The target is a pentapeptide repeat-containing protein from Paenibacillus. Our site lies in the loops near its N-terminus, and our binder is a helical miniprotein of 74 residues.

Here is the target: MNADSLVEANLDGYDLHRAILNNCDLMRASFRKAILRNADLGGANLSQADLTGASLIMCEMSNTVLDGANLINATCLYAVFKNASLIKADLTGANVRDADFQGAVLFGAVLRCGGLDRAKLLEAFFDESTIWPEGFNPLQQGAIYKKNL

And here is the starting design: MKDFEDIVKFLKEIAKKNPNLSIKDLAKLMKKELLKVYPNVPEAVFYIAFRNAAQRDGAFSKEEVREFYELFKK

This is the structural model for those sequences.
Amino acid sequence: MNADSLVEANLDGYDLHRAILNNCDLMRASFRKAILRNADLGGANLSQADLTGASLIMCEMSNTVLDGANLINATCLYAVFKNASLIKADLTGANVRDADFQGAVLFGAVLRCGGLDRAKLLEAFFDESTIWPEGFNPLQQGAIYKKNL
Amino acid sequence: MKDFEDIVKFLKEIAKKNPNLSIKDLAKLMKKELLKVYPNVPEAVFYIAFRNAAQRDGAFSKEEVREFYELFKK
């Protein structure tokens, strides 16, 4: 196994509190119901990863690639997604209160989640395919509309 | 719930008891002993636990960390 390649790894249900996973290749890895509180995933590739029901409380996810990742029902309180890519990620039912999405790329992301009024969206990028909660206006939170070509 | 910290501690005790093993032989011993206690542990968990013991807890010398990384890089 490649030392930094954890593609399709099964980490379901593990308590990975404070684990260092930065810059790992975790494409299509599974973290269902895992505890990643205070874990460092900075710069990791989590494309198409399954984080369903995971606890990401205070998780460091700056510069991660979460494209197509499943974050359904994840707890993302205080999680840091600065400059992360969340293209087509699914956050349905997640709690993103006090999470930091500054500079994140949200094209096509499904953000039918709670806590967005308390999230930081300054300079987050979205397009016409991004799904927001009913009545939520991302422009009022400093998000930037960009046509995704 | 599976406790990753117990696995990290387990690997650190093996290293402490075997200070003169090459990193290759230490890794083999760690995996063998881990599987006796946790027979269904994924190889990914072993790698992450070793990485955390080395990086987070300073359990291995810089040379040992470099050698471990090279063994698993391929």

Every structure and outcome here comes from computation, with nothing measured at the bench. We compare each variant with its parent, the best design so far. Residues belong to the binder unless marked as the target's.

## Variant 1

We begin with V41M, Y47E and K73E, which are predicted to impair binding. In the parent, Tyr47 on helix 3 rests against target Ala3 and Leu6 and hydrogen-bonds to target Asp4. The variant cannot be placed reliably, but a glutamate there might repel that aspartate.

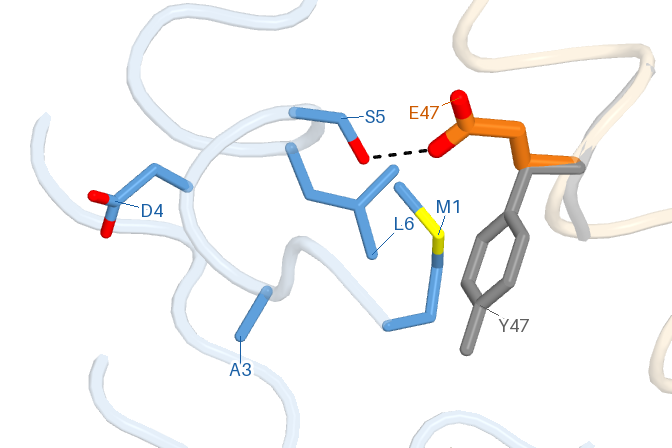
Y47E near target Asp4 and Leu6, with the old side chain gray, the new one orange and target residues blue. Dashes in these pictures mark polar contacts in a single prediction; only those that persist from model to model count as bonds in the text.

## Variant 2

A44L, Y47F and R51K are predicted to be damaging. With no dependable structure, we can only infer why: phenylalanine lacks tyrosine's hydroxyl, and lysine may not reproduce Arg51's hydrogen bonds to target Ile20 and Asn22.

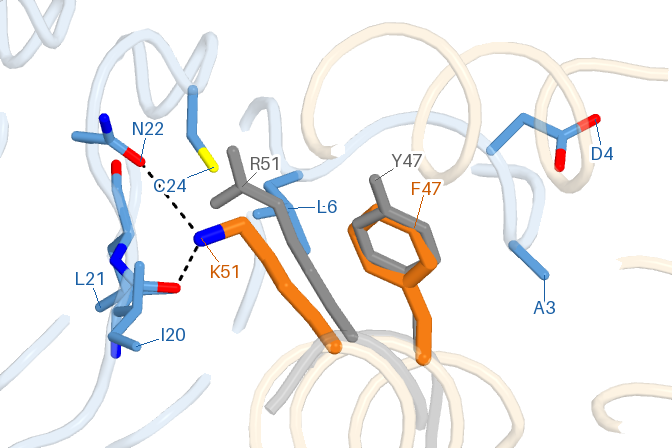
R51K and Y47F with target Asp4, Leu6, Ile20 and Asn22.

## Variant 3

Together, A44F, Y47K and N52S are predicted to impair binding severely. The parent's Asn52 touches target Ala19 and hydrogen-bonds to the backbone of target Ile20. Serine may fall short, but the new arrangement is uncertain, and any of the changes could contribute.

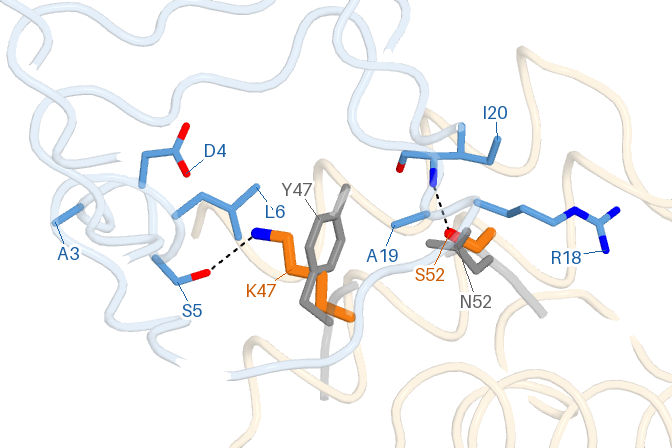
N52S and Y47K with target Leu6, Ala19 and Ile20.

## Variant 4

For V45A with R56L, the prediction is impaired binding. Val45 normally meets target Tyr14, and Arg56 lies against target Ile20. No reliable complex emerges, though lost packing could outweigh any relief of repulsion between Arg56 and target Arg18.

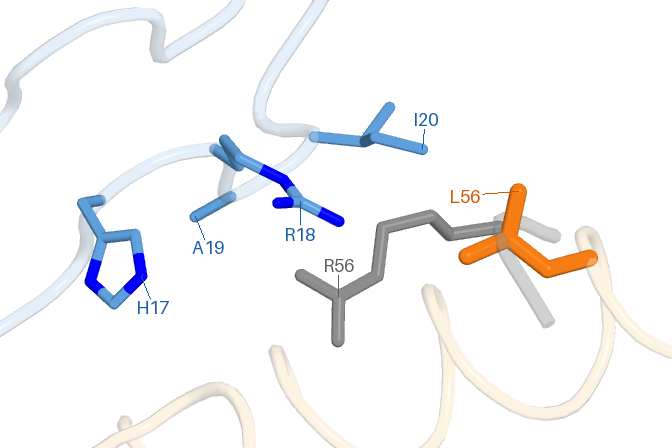
R56L beside target Arg18 and Ile20.

## Variant 5

Next come Y47M and Y69F, predicted to be advantageous. Met47 keeps contact with target Leu6 but gives up the hydrogen bond to target Asp4. On helix 4, where Tyr69 only grazed the target, Phe69 settles against target Asp4, Ser5 and Leu6. The two nonpolar side chains may cover this patch better together, although Lys2 and Phe4 lose backbone bonds to target Asp15. We carry both changes forward.

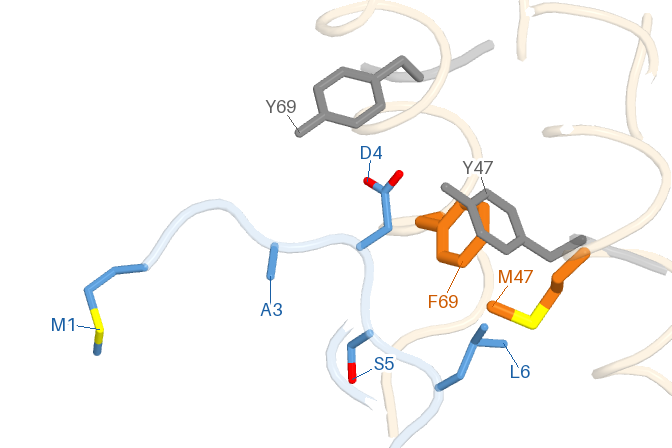
Y47M and Y69F with target Asp4, Ser5 and Leu6.

## Variant 6

N52E, R66E and F69A are predicted to be highly damaging. We lack a trustworthy structure, but reversing Arg66's charge would forfeit its salt bridge to target Asp4. Alanine also removes the Phe69 ring, and Glu52 brings charge to a position facing nonpolar target Ala19 and Ile20.

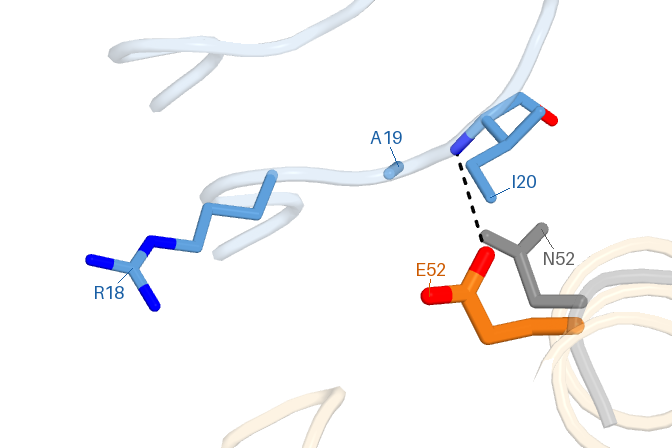
N52E near target Ala19 and Ile20.

## Variant 7

Now take F4A, N52T and R66K, which are predicted to improve binding greatly. On helix 1, Ala4 gives up the ring's contacts with target Leu16 and Ala19, while it and Lys2 regain backbone bonds to target Asp15. Perhaps a small side chain lets the backbones pair more easily. Thr52 preserves asparagine's contacts, and Lys66 loses the bridge to target Asp4. We cannot credit any single change, and all three enter the new parent.

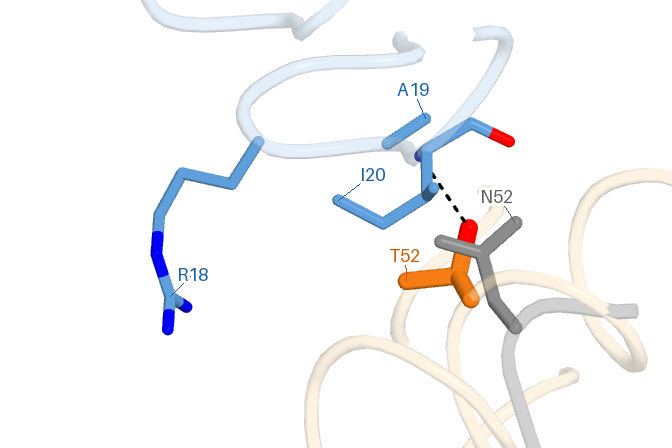
N52T near target Ala19 and Ile20.

## Variant 8

With E5D, V8A and F60G, predicted binding is severely impaired. Asp5 retains Glu5's salt bridge to target Arg18, and neither Val8 nor Phe60 had a steady target contact. Shrinking them may loosen the binder's fold. Elsewhere, hydrogen bonds to target Asp15 and Asn22 disappear.

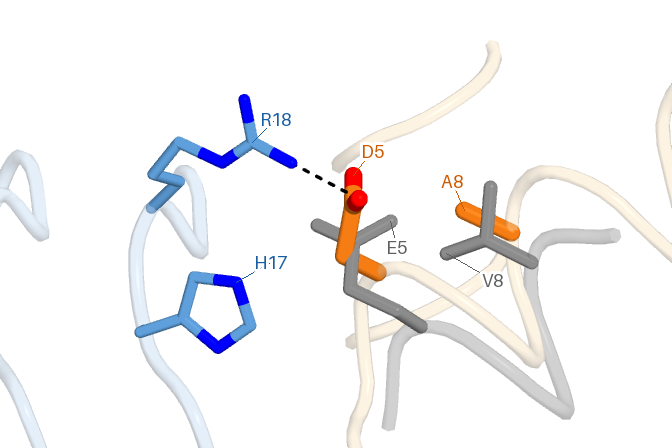
E5D and V8A with target His17 and Arg18.

## Variant 9

D3S and K62E are predicted to be tolerated. Serine still touches target Asp15, without aspartate's like charge, and position 62 stays off the interface. Removing that apparent repulsion brings no clear gain here, so the parent stays.

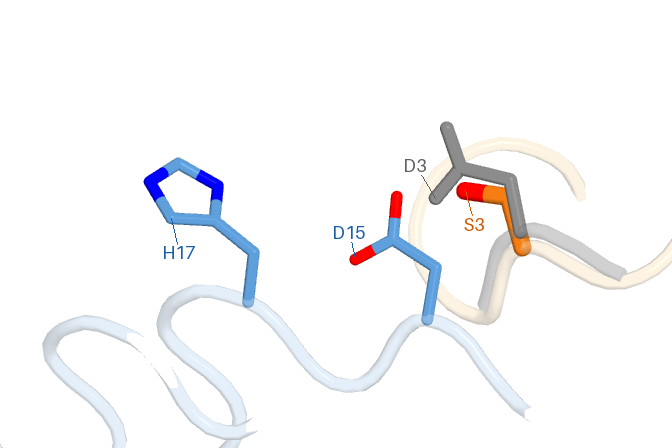
D3S beside target Asp15 and His17.

## Variant 10

The combination of E5D, E43K and K62E is predicted to be damaging. Positions 43 and 62 make no lasting target contact. The shorter Asp5 loses the bridge to target Arg18, and Gln55 loses its hydrogen bond to target Asn22; either loss could matter.

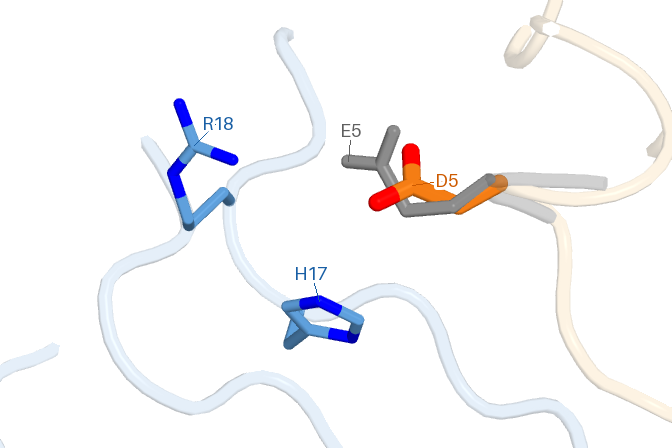
E5D beside target His17 and Arg18.

## Variant 11

E5D, Q55I and F69I are predicted to impair binding. Again the bridge to target Arg18 goes. Ile55 keeps glutamine's contact with target Ile20 but cannot hydrogen-bond to target Asn22, and Ile69 only brushes target Ala3, where the ring had rested. These losses may add up.

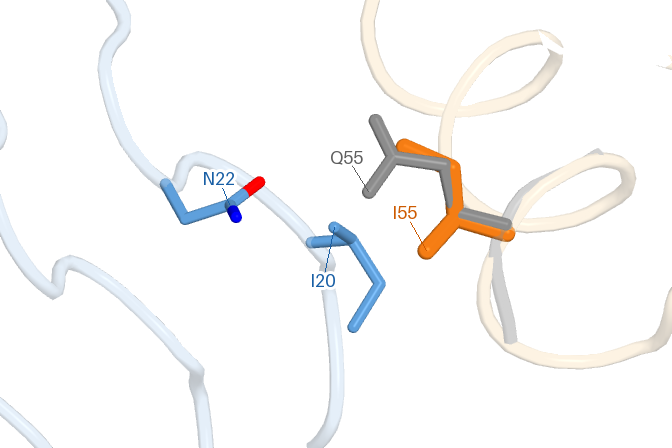
Q55I with target Ile20 and Asn22.

## Variant 12

K2P, D3S and Q55I are predicted to improve binding. In the opening loop, Pro2 loses lysine's backbone bond to target Asp15 and most of its contact with target Tyr14, while Ser3 removes a like charge. Ile55 stays on target Ile20, without the bond to target Asn22.

Meanwhile, Met1 reaches target Tyr14, and Ala4 and Ile48 reach target Leu16. This extra nonpolar packing may explain the gain. Since D3S and Q55I appeared earlier without benefit, we credit the combination, which becomes the parent.

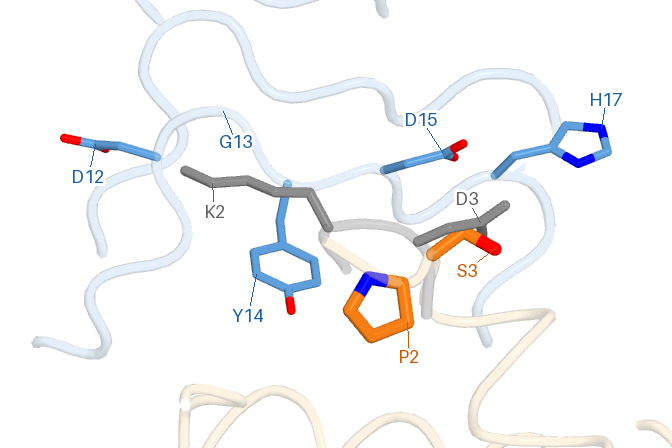
K2P and D3S with target Tyr14 and Asp15.

## Variant 13

Pairing E5D with K62E is predicted to be tolerated. In this background aspartate keeps the bridge to target Arg18, which may be all that is needed, and Glu62 stays clear of the target. We keep the parent.

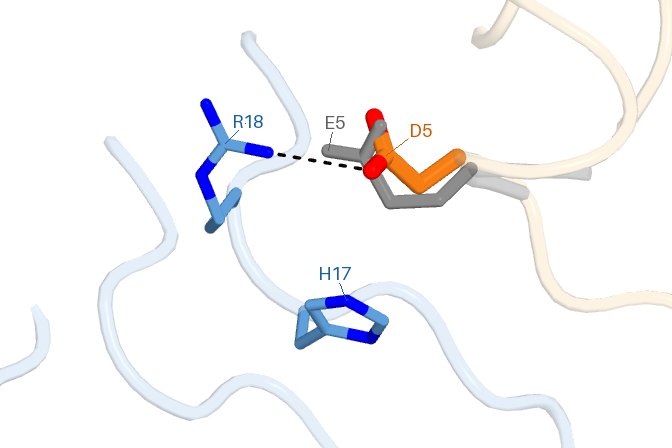
E5D near target His17 and Arg18.

## Variant 14

E5D and K9E leave predicted binding essentially unchanged. The bridge to target Arg18 survives, and position 9 on helix 1 has no steady partner on the target with either charge. Neither change is kept.

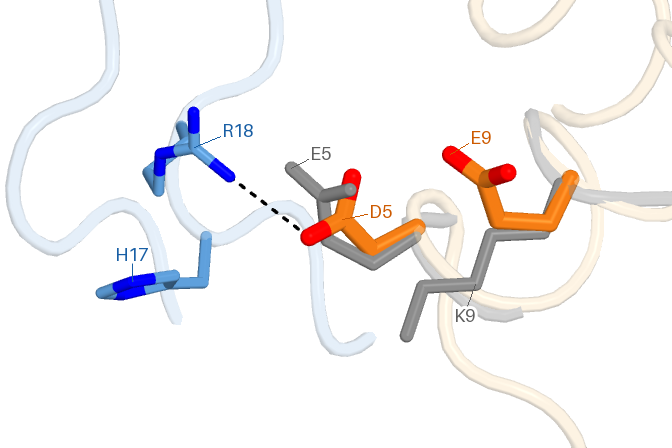
E5D and K9E with target His17 and Arg18.

## Variant 15

Now E5D, F50V and K62E are predicted to be damaging. Comparison with variant 13 points to F50V, although position 50 has no steady target contact. Its ring may brace helix 3 from within: without it, Met47 leaves target Leu6, and Arg51's salt bridge and Phe69's contact with target Asp4 both go.

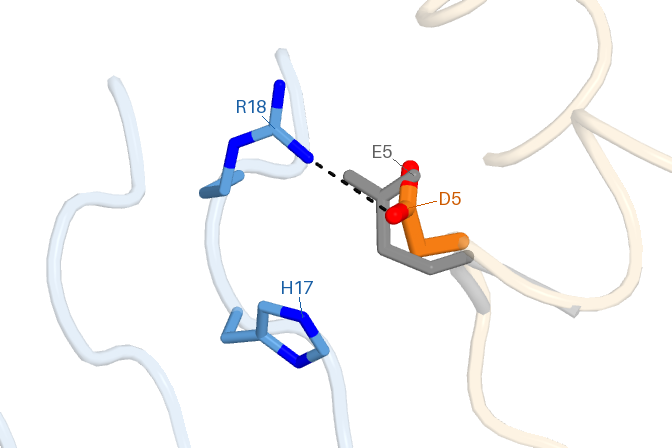
E5D with target His17 and Arg18.

## Variant 16

P2F, S3D and K73E are predicted to impair binding. Phe2 makes fuller contact with target Tyr14, but Asp3 puts negative charge back beside target Asp15, and position 73 loses a faint touch on target Asn2. Repulsion is plausible, though variant 9 cautions against blaming it alone.

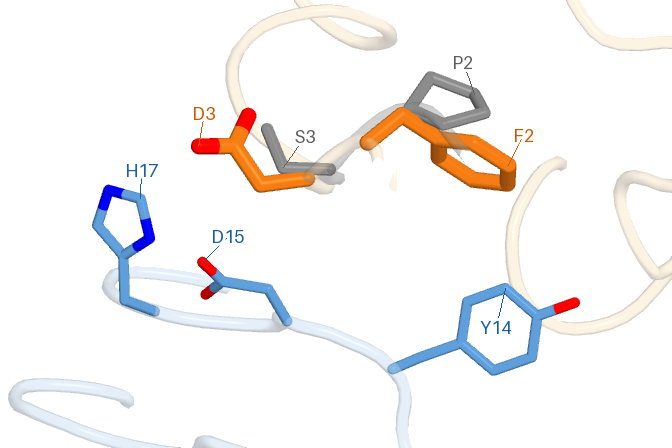
S3D and P2F with target Tyr14 and Asp15.

## Variant 17

For A4F with R51N, the predicted damage is large. Arg51 had bridged to target Asp4, hydrogen-bonded to target Ile20 and Asn22, and touched target Cys24. The short, neutral asparagine keeps only the backbone bond to target Ile20. Phe4 gains contact with target Ala19 but loses its backbone bond to target Asp15, so both changes may contribute.

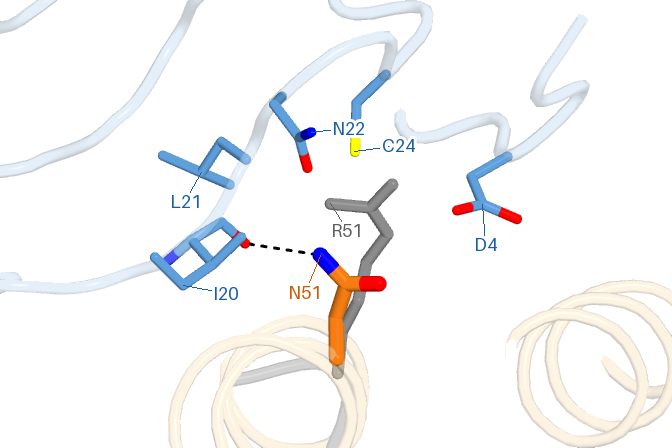
R51N with target Asp4, Ile20, Asn22 and Cys24.

## Variant 18

S3R, V45Y and F69H are predicted to be strongly damaging. Where valine touched only target Tyr14, Tyr45 also reaches target Leu11, Asp15 and Leu16. But the binder shifts, perhaps to fit that ring. Arg3 and His69 make no steady contacts, Ala4 lets go of target Asp15 and Leu16, and Glu5 loses its salt bridge.

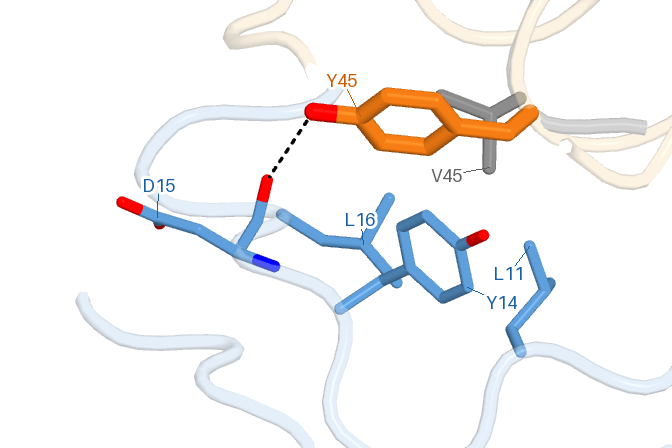
V45Y with target Leu11, Tyr14, Asp15 and Leu16.

## Variant 19

A4H, I55V and R56M are predicted to impair binding sharply. His4 keeps the backbone bond to target Asp15, and Val55 still touches target Ile20. Met56, however, loses arginine's packing and backbone hydrogen bond at target Arg18 and scarcely reaches target Ile20. This suggests that Arg56 is useful despite the like charge, though its effect is not isolated.

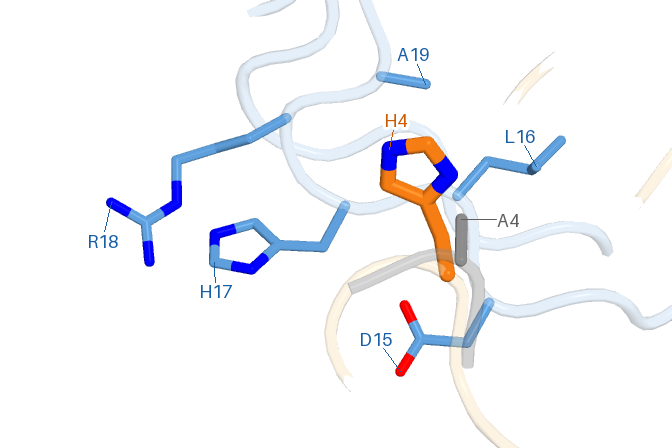
A4H with target Asp15, Leu16 and Ala19.

## What this target wants

The best design is variant 12, with predicted binding far better than at the start. It carries K2P, D3S, F4A, Y47M, N52T, Q55I, R66K and Y69F.

Here is its sequence: MPSAEDIVKFLKEIAKKNPNLSIKDLAKLMKKELLKVYPNVPEAVFMIAFRTAAIRDGAFSKEEVKEFFELFKK

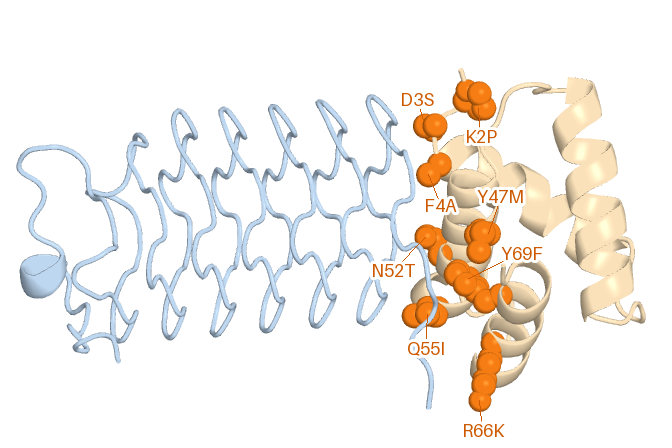
The final complex, with the target pale blue, the binder pale orange and side chains that differ from the start as orange spheres.

The predictions favor an interface carried by helix 3. Moderately sized nonpolar side chains meet nonpolar partners: Val45 on target Tyr14, Met47 on target Leu6, Ile48 among the target's leucines, and Ile55 on target Ile20. Long arginines at 51 and 56, together with Thr52, hydrogen-bond to the target's loop backbone, and Arg51 also pairs with target Asp4.

Around that helix, they favor a neutral residue at 3, a small one at 4, an acid at 5 that reaches target Arg18, and phenylalanine at 69. They disfavor charge at 47, bulk at 45, replacing either arginine, and trimming likely supports of the fold such as Phe50. Most of these preferences come from grouped changes, so each is an inference still to be tested.